# Fitting an antibody to the mixed surface of a DUF2283 protein

The target, a bacterial DUF2283 domain-containing protein, posed a problem of mixed chemistry. Its strands and loops set greasy side chains beside acids and bases, so a binder had to cover nonpolar surface without stranding charges. All structures and binding effects described here came from computed complexes and their scores, not from measurement.

Target sequence: MRIKYSPEVDILVIQFTDNPVYESEHLAEEGIVIDYDKNNDIARVEIFDWSQRREAEVPITGKFVLSSPSM

Starting antibody Fv: VH: QVQLQESGPGLVKPSETLSLTCTVSGYTISRSDFLGWIRQPPGKGLEWIGSIFRLELTYYNPSLKTRVTISVDTSKNQFSLKLSSVTAADTAVYYCARIRYSINAYDDADTLTFEIWGQGTMVTVSS VL: QSALTQPPSASGSPGQSVTISCTGTSSDVDLGYAVSWYQQHPGKAPKLMIYEVYNRPSGVPDRFSGSKSGNTASLTVSGLQAEDEADYYCSSLANPLDAVFGGGTKLTVL

Predicted structure:
Amino acid sequence: MRIKYSPEVDILVIQFTDNPVYESEHLAEEGIVIDYDKNNDIARVEIFDWSQRREAEVPITGKFVLSSPSM
Amino acid sequence: QVQLQESGPGLVKPSETLSLTCTVSGYTISRSDFLGWIRQPPGKGLEWIGSIFRLELTYYNPSLKTRVTISVDTSKNQFSLKLSSVTAADTAVYYCARIRYSINAYDDADTLTFEIWGQGTMVTVSS
Amino acid sequence: QSALTQPPSASGSPGQSVTISCTGTSSDVDLGYAVSWYQQHPGKAPKLMIYEVYNRPSGVPDRFSGSKSGNTASLTVSGLQAEDEADYYCSSLANPLDAVFGGGTKLTVL
Repeated sequence: MRIKYSPEVDILVIQFTDNPVYESEHLAEEGIVIDYDKNNDIARVEIFDWSQRREAEVPITGKFVLSSPSM
Repeated sequence: QVQLQESGPGLVKPSETLSLTCTVSGYTISRSDFLGWIRQPPGKGLEWIGSIFRLELTYYNPSLKTRVTISVDTSKNQFSLKLSSVTAADTAVYYCARIRYSINAYDDADTLTFEIWGQGTMVTVSS
Repeated sequence: QSALTQPPSASGSPGQSVTISCTGTSSDVDLGYAVSWYQQHPGKAPKLMIYEVYNRPSGVPDRFSGSKSGNTASLTVSGLQAEDEADYYCSSLANPLDAVFGGGTKLTVL
């Protein structure tokens, strides 16, 4: 798992695997894009307007071992 | 189904402003959207004109940027291109596109991908 | 701002493989960004074939594949079919958020 912030576009990426992205789900009201691999498992999450989310609750609780060995 | 459709005059006189509109259907334009314009002169290659992000942040091809304006009208779910002071060199098929800017945390390589294209509209600049 | 260089043409017979290259040309800006590939049939809009160097969108046959080595990206079309005859463009970033297209490659199926 890697986390990368792009200040040019103010997007935070949480990436769980290096698997190719096959499909994406755009949560436009939430400002989130979820990228899925060919097995329909989450490969990465893109969080738009990151700096504006002053106390953004990322729903990552209790399970930070986020490598996806089955991917 | 997401669709993009270009509209505007097919003929523009030299020195005037070329003005095109892209109508978006199948989703509502939001702050998370990258939208862009690309052109192709007859028999030639593709040239990126510019993009707009977050409804107002614009990025223009350096060769065109003094003449280009891209804007969004959220009330009509449209975005537009204005290219001022046109010459015959601006004769081309003009495409609008939905763009995805992708960041890969396992690779330092970002990408800007033109996911969905309009069908294109021919604009001729002639006297 | 650097240009992307593609061969102006490529050809192959049905069933063969053809590779189209895309190379960054500026010593000041390299092809450090990921590459996408577009197919265009005459009179039609371009269609996305490969994004993020390697990835195929839904509906693109698996005989299209992408790769990258150094400052060169490649599109490979295996099992060549008559319908693959088209123009192919690579695209990348010249700077953050500034897109650029290659000059295009005309693929002929012999």

H: and L: mark the binder's heavy and light chains, each numbered sequentially, and unprefixed residues belong to the target. Each trial modified the parent sequence, the best design up to that point.

## The V9 and F48 patches

For the H:Y101→G + L:Y51→D variant, binding was expected to be far weaker than the parent's. H:Y101 in CDR-H3 had rested against V9, and the framework residue L:Y51 had hydrogen-bonded to the V21 backbone. The variant could not be placed reliably on the target, so neither its contacts nor each mutation's share of the loss could be read.

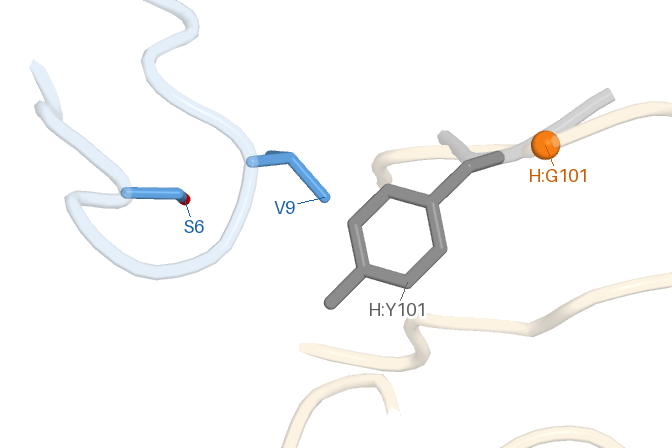
H:Y101→G near S6 and V9, with the old side chain gray, the new one orange and target residues blue. Here and below, any dashes link polar atoms that lie close in one sampled model; the discussion ignores those that don't recur across predictions.

With H:S32→Y, the binder was predicted to bind better. In CDR-H1, serine had touched only F48, whereas tyrosine also reached G31, probably covering more surface with its broad ring. CDR-H3 gained hydrogen bonds to R2 and S6 and a salt bridge from H:D108 to K4. This variant became the parent sequence.

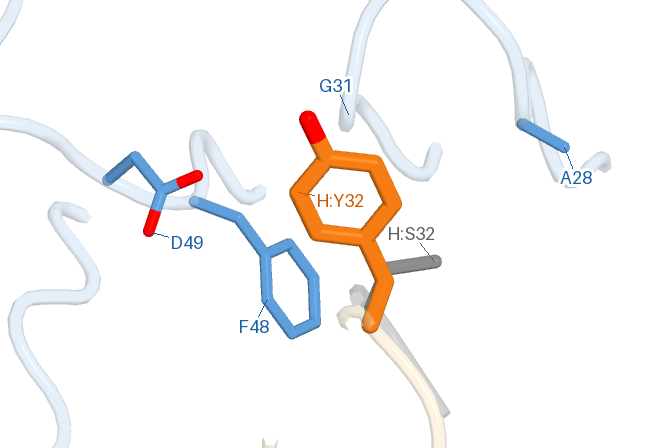
H:S32→Y with A28, G31, F48 and D49.

## The loop from D18 to V21

L:Y51→W + L:Y54→R presumably made the binder superior to its parent. Tryptophan exchanged the backbone hydrogen bond at V21 for packing against that residue. In CDR-L2, L:Y54 had lacked a lasting contact, but arginine formed a salt bridge with D18, hydrogen-bonded to its backbone and lay against P20. Both substitutions suited a loop with an acid beside nonpolar residues, though their contributions were not separated. Both were carried forward.

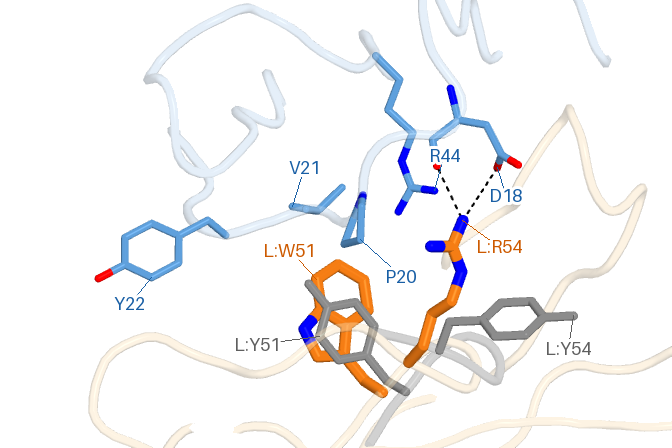
L:Y51→W + L:Y54→R with D18, P20, V21, Y22 and R44.

## CDR-H3 and the target's N-terminal region

Compared with the parent, the binder carrying H:S30→N + H:Y106→F showed essentially no change in predicted affinity. H:S30 had made no stable contact, and asparagine only grazed A28. Phenylalanine lost the tyrosine's hydrogen bonds to the M1 and F16 backbones, but retained a backbone hydrogen bond to R2 and packing against R2 and Q15 through D18. Neither mutation was kept.

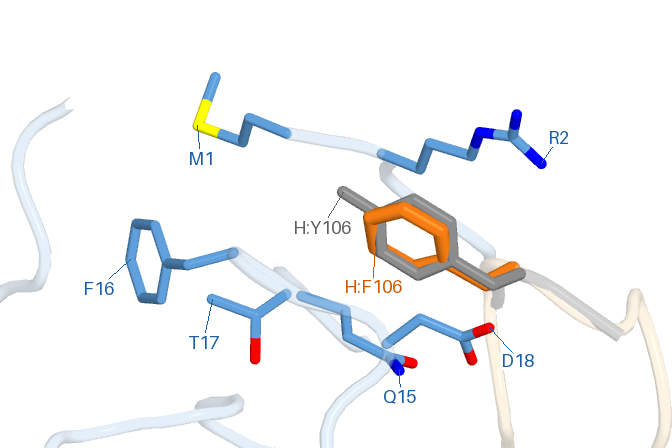
H:Y106→F with M1, R2 and Q15 through D18.

The modeled complex suggested that H:Y106→F alone left binding about the same. The same bonds disappeared and the same packing survived, while L:P96 picked up a contact with E8. The hydroxyl therefore seemed dispensable, although the parent retained it.

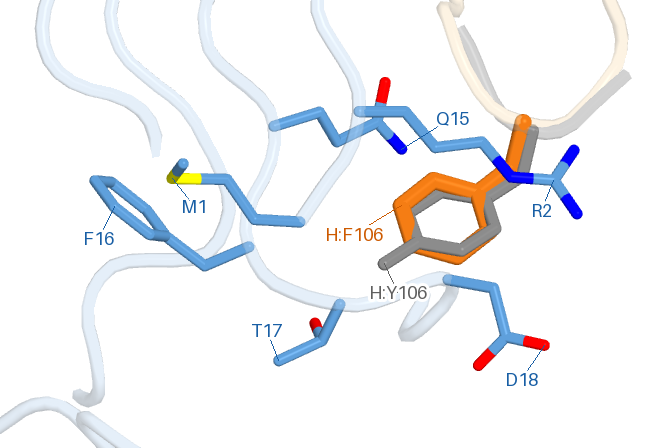
H:Y106→F alone, with M1, R2 and Q15 through D18.

For H:D110→E, binding was expected to be on par with the parent's. This CDR-H3 aspartate had no persistent target contact in the current parent, and the longer acid found none either. New contacts elsewhere, H:N104 with Q15 and L:S58 with E23, brought no evident benefit, and aspartate stayed.

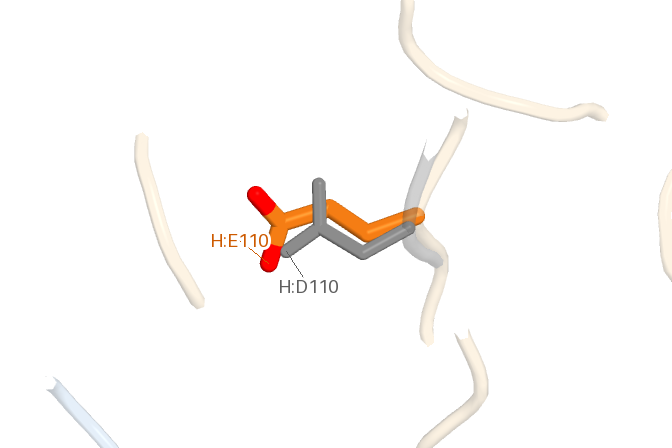
H:D110→E, with no target residue near enough to be drawn.

With H:Y106→L, the binder was predicted to bind worse, and the mutation was dropped. Leucine still met R2, Q15, T17 and D18, but lost the F16 packing and the hydrogen bonds to M1, F16 and R2. Neighboring H:A105 also stopped packing against Q15. Since phenylalanine had been tolerated, this spot seemed to need a flat aromatic ring more than simple hydrophobicity.

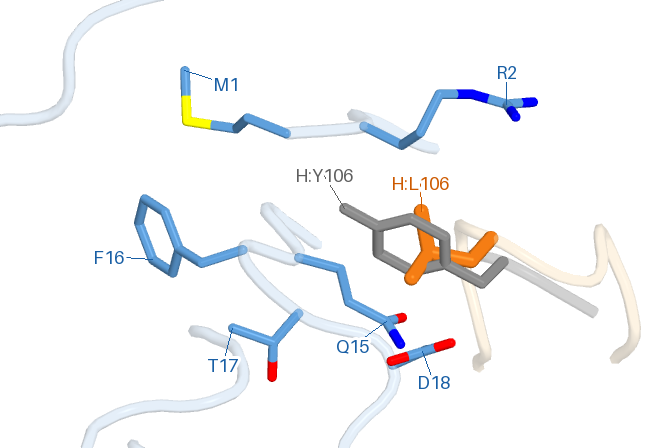
H:Y106→L with M1, R2 and Q15 through D18.

## The surroundings of V9 and V21

H:Y101→F + L:N55→G presumably made the binder inferior to the parent, which was retained. Phenylalanine covered V9 as tyrosine had. L:N55 in CDR-L2 had packed against P20 and V21 and hydrogen-bonded to the V21 backbone, whereas glycine merely brushed them. That loss was a plausible cause, despite new backbone bonds from L:W51 to V21 and L:S58 to Y22, but a cost from the missing tyrosine hydroxyl could not be excluded.

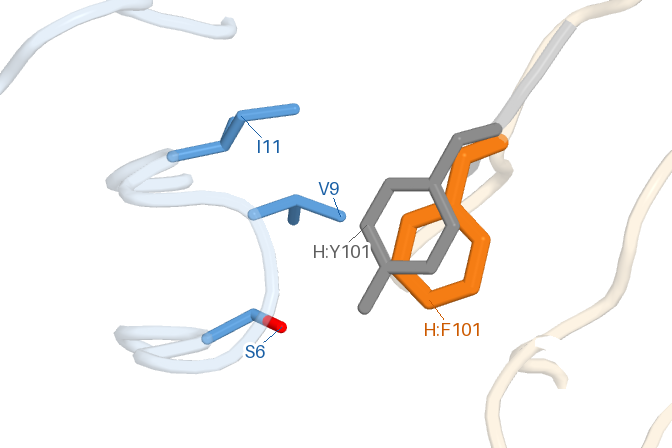
H:Y101→F with S6, V9 and I11.

Relative to the parent, H:F34→Y + H:Y101→D showed a large loss of computed affinity and was discarded. H:F34 in CDR-H1 had touched V9, but tyrosine did not hold that contact. Aspartate at H:101 lay against V9 and I11, where removing water from a charge was probably costly. Both mutations added polarity at a greasy patch, and new contacts elsewhere with D10, E46 and D49 did not compensate.

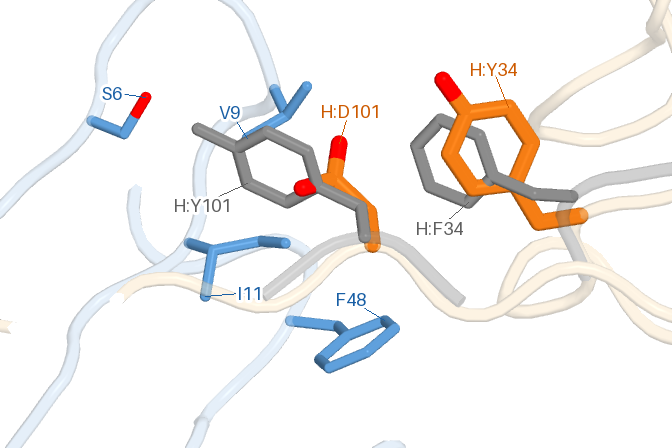
H:F34→Y + H:Y101→D with S6, V9, I11 and F48.

The model suggested that H:Y101→N loosened binding, so tyrosine stayed. Asparagine made only glancing contact with V9 and E46. This single mutation isolated the position and implied that a small polar side chain could not replace the ring's coverage of V9.

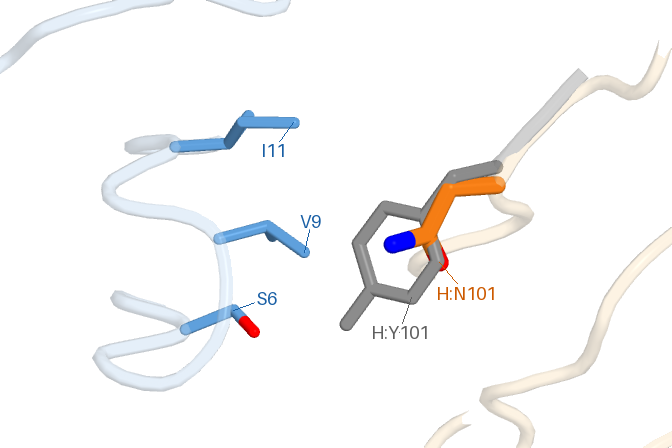
H:Y101→N with S6, V9 and I11.

For H:Y59→L + L:N55→R, binding was expected to be much weaker, and the pair was set aside. Leucine lost the faint contact that H:Y59 in CDR-H2 had made with E8. Arginine preserved packing against P20 and V21 but lacked the asparagine's bond to the V21 backbone. Both replacements of L:N55 had now lost that bond, hinting that it mattered, but the contacts did not readily explain so large a drop.

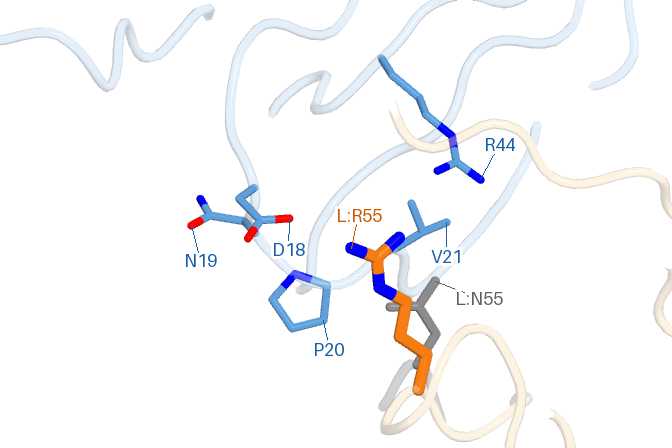
L:N55→R with D18 through V21 and R44.

## The charged contacts

With H:Y32→R + H:R100→L, the binder was predicted to bind far worse, and neither mutation was adopted. H:R100 in CDR-H3 had bridged D35 and E46 and hydrogen-bonded to S24, despite the like charge of nearby R44. Leucine engaged none of these. Arginine at H:32 kept the G31 and F48 packing, traded packing on A28 for a bond to its backbone and paired with D49, but approached the target's positive R53. H:F53 also lost F48. The new ion pair apparently could not offset these combined costs.

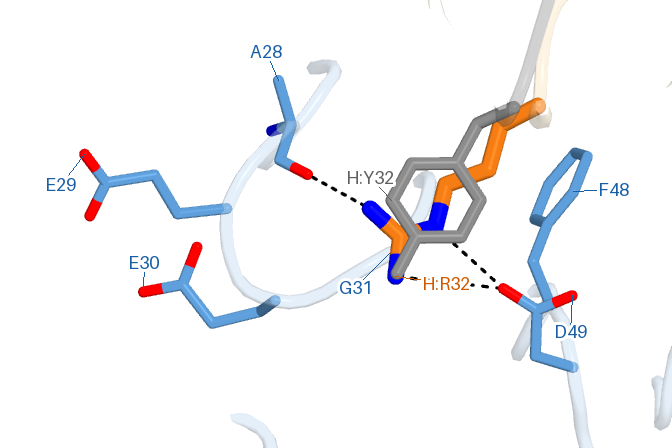
H:Y32→R with A28 through G31, F48 and D49.

H:R31→N + L:E52→I presumably left the binder far inferior to the parent, which again stood. H:R31 in CDR-H1 had formed a salt bridge with D49, and L:E52 in CDR-L2 another with R44. Asparagine only skimmed D49, and isoleucine found no lasting partner. Packing on V9, F48 and P20 also thinned, suggesting that the ion pairs, together or singly, helped seat the binder.

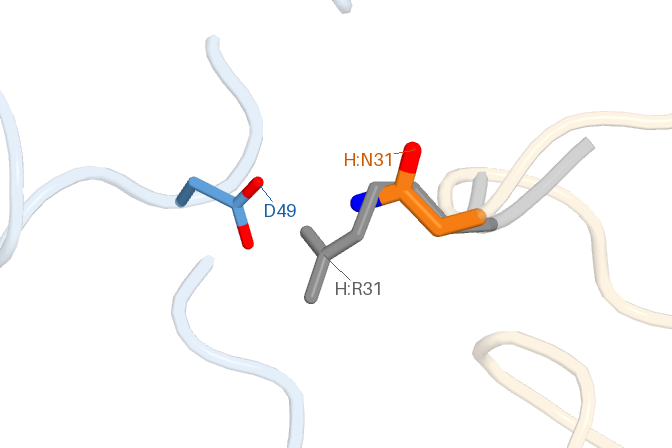
H:R31→N with D49.

Compared with the parent, H:R100→G + L:L97→I showed a loss of predicted affinity and was not kept. Isoleucine in CDR-L3 touched E8 and V9 just as leucine had, while glycine gave up the bonds to S24, D35 and E46. The missing arginine was the likelier cause, though it was never replaced alone.

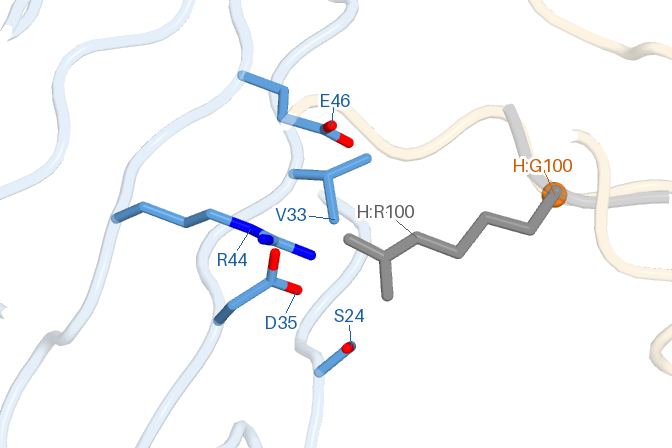
H:R100→G with S24, V33, D35, R44 and E46.

The modeled complex suggested that H:Y106→D + L:R54→L loosened binding, leaving the parent unchanged. Aspartate paired with R2 and hydrogen-bonded to Q15, but gave up the ring's broad packing and sat near the like-charged D18. Leucine lost the arginine's bonds to D18 and scarcely reached P20. D18 had thus lost a positive partner and acquired a negative neighbor, probably an unfavorable exchange.

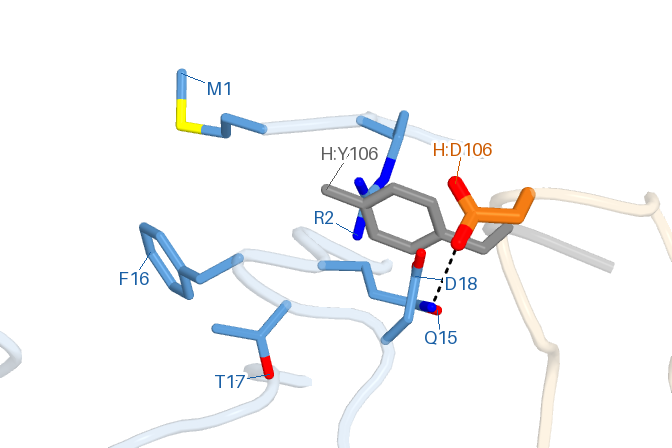
H:Y106→D with M1, R2 and Q15 through D18.

## The whole interface

The best design carried H:S32→Y + L:Y51→W + L:Y54→R. It was predicted to bind far better than the starting antibody, with a confidently modeled interface.

Final sequence: VH: QVQLQESGPGLVKPSETLSLTCTVSGYTISRYDFLGWIRQPPGKGLEWIGSIFRLELTYYNPSLKTRVTISVDTSKNQFSLKLSSVTAADTAVYYCARIRYSINAYDDADTLTFEIWGQGTMVTVSS VL: QSALTQPPSASGSPGQSVTISCTGTSSDVDLGYAVSWYQQHPGKAPKLMIWEVRNRPSGVPDRFSGSKSGNTASLTVSGLQAEDEADYYCSSLANPLDAVFGGGTKLTVL

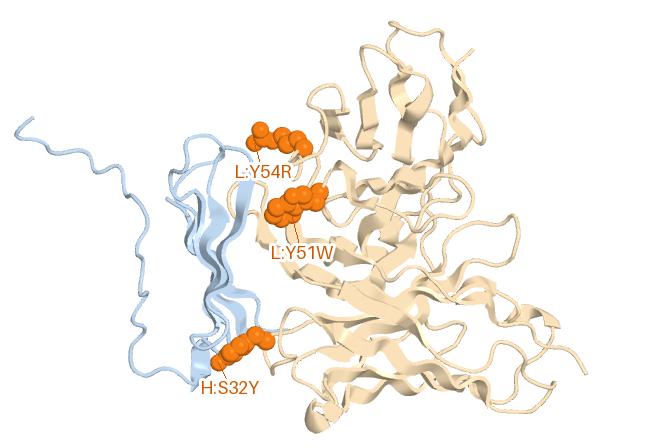
The final complex, with the target pale blue, the binder pale orange and side chains that differ from the start as orange spheres.

The predictions favored aromatic rings at H:32 over G31 and F48, at H:101 over V9, and at H:106 against R2 and Q15 through D18, where tyrosine and phenylalanine served about equally. With less certainty, because these positions changed only in pairs, they favored phenylalanine at H:34, tryptophan at L:51 and a hydrogen-bonding asparagine at L:55. The same caution applied to the complementary charges: H:R100 for D35 and E46, H:R31 for D49, L:R54 for D18 and L:E52 for R44.

The changes to avoid, by these predictions, were small or charged residues against V9, a nonaromatic residue at H:106, and the removal of established salt bridges, even when a new one formed elsewhere.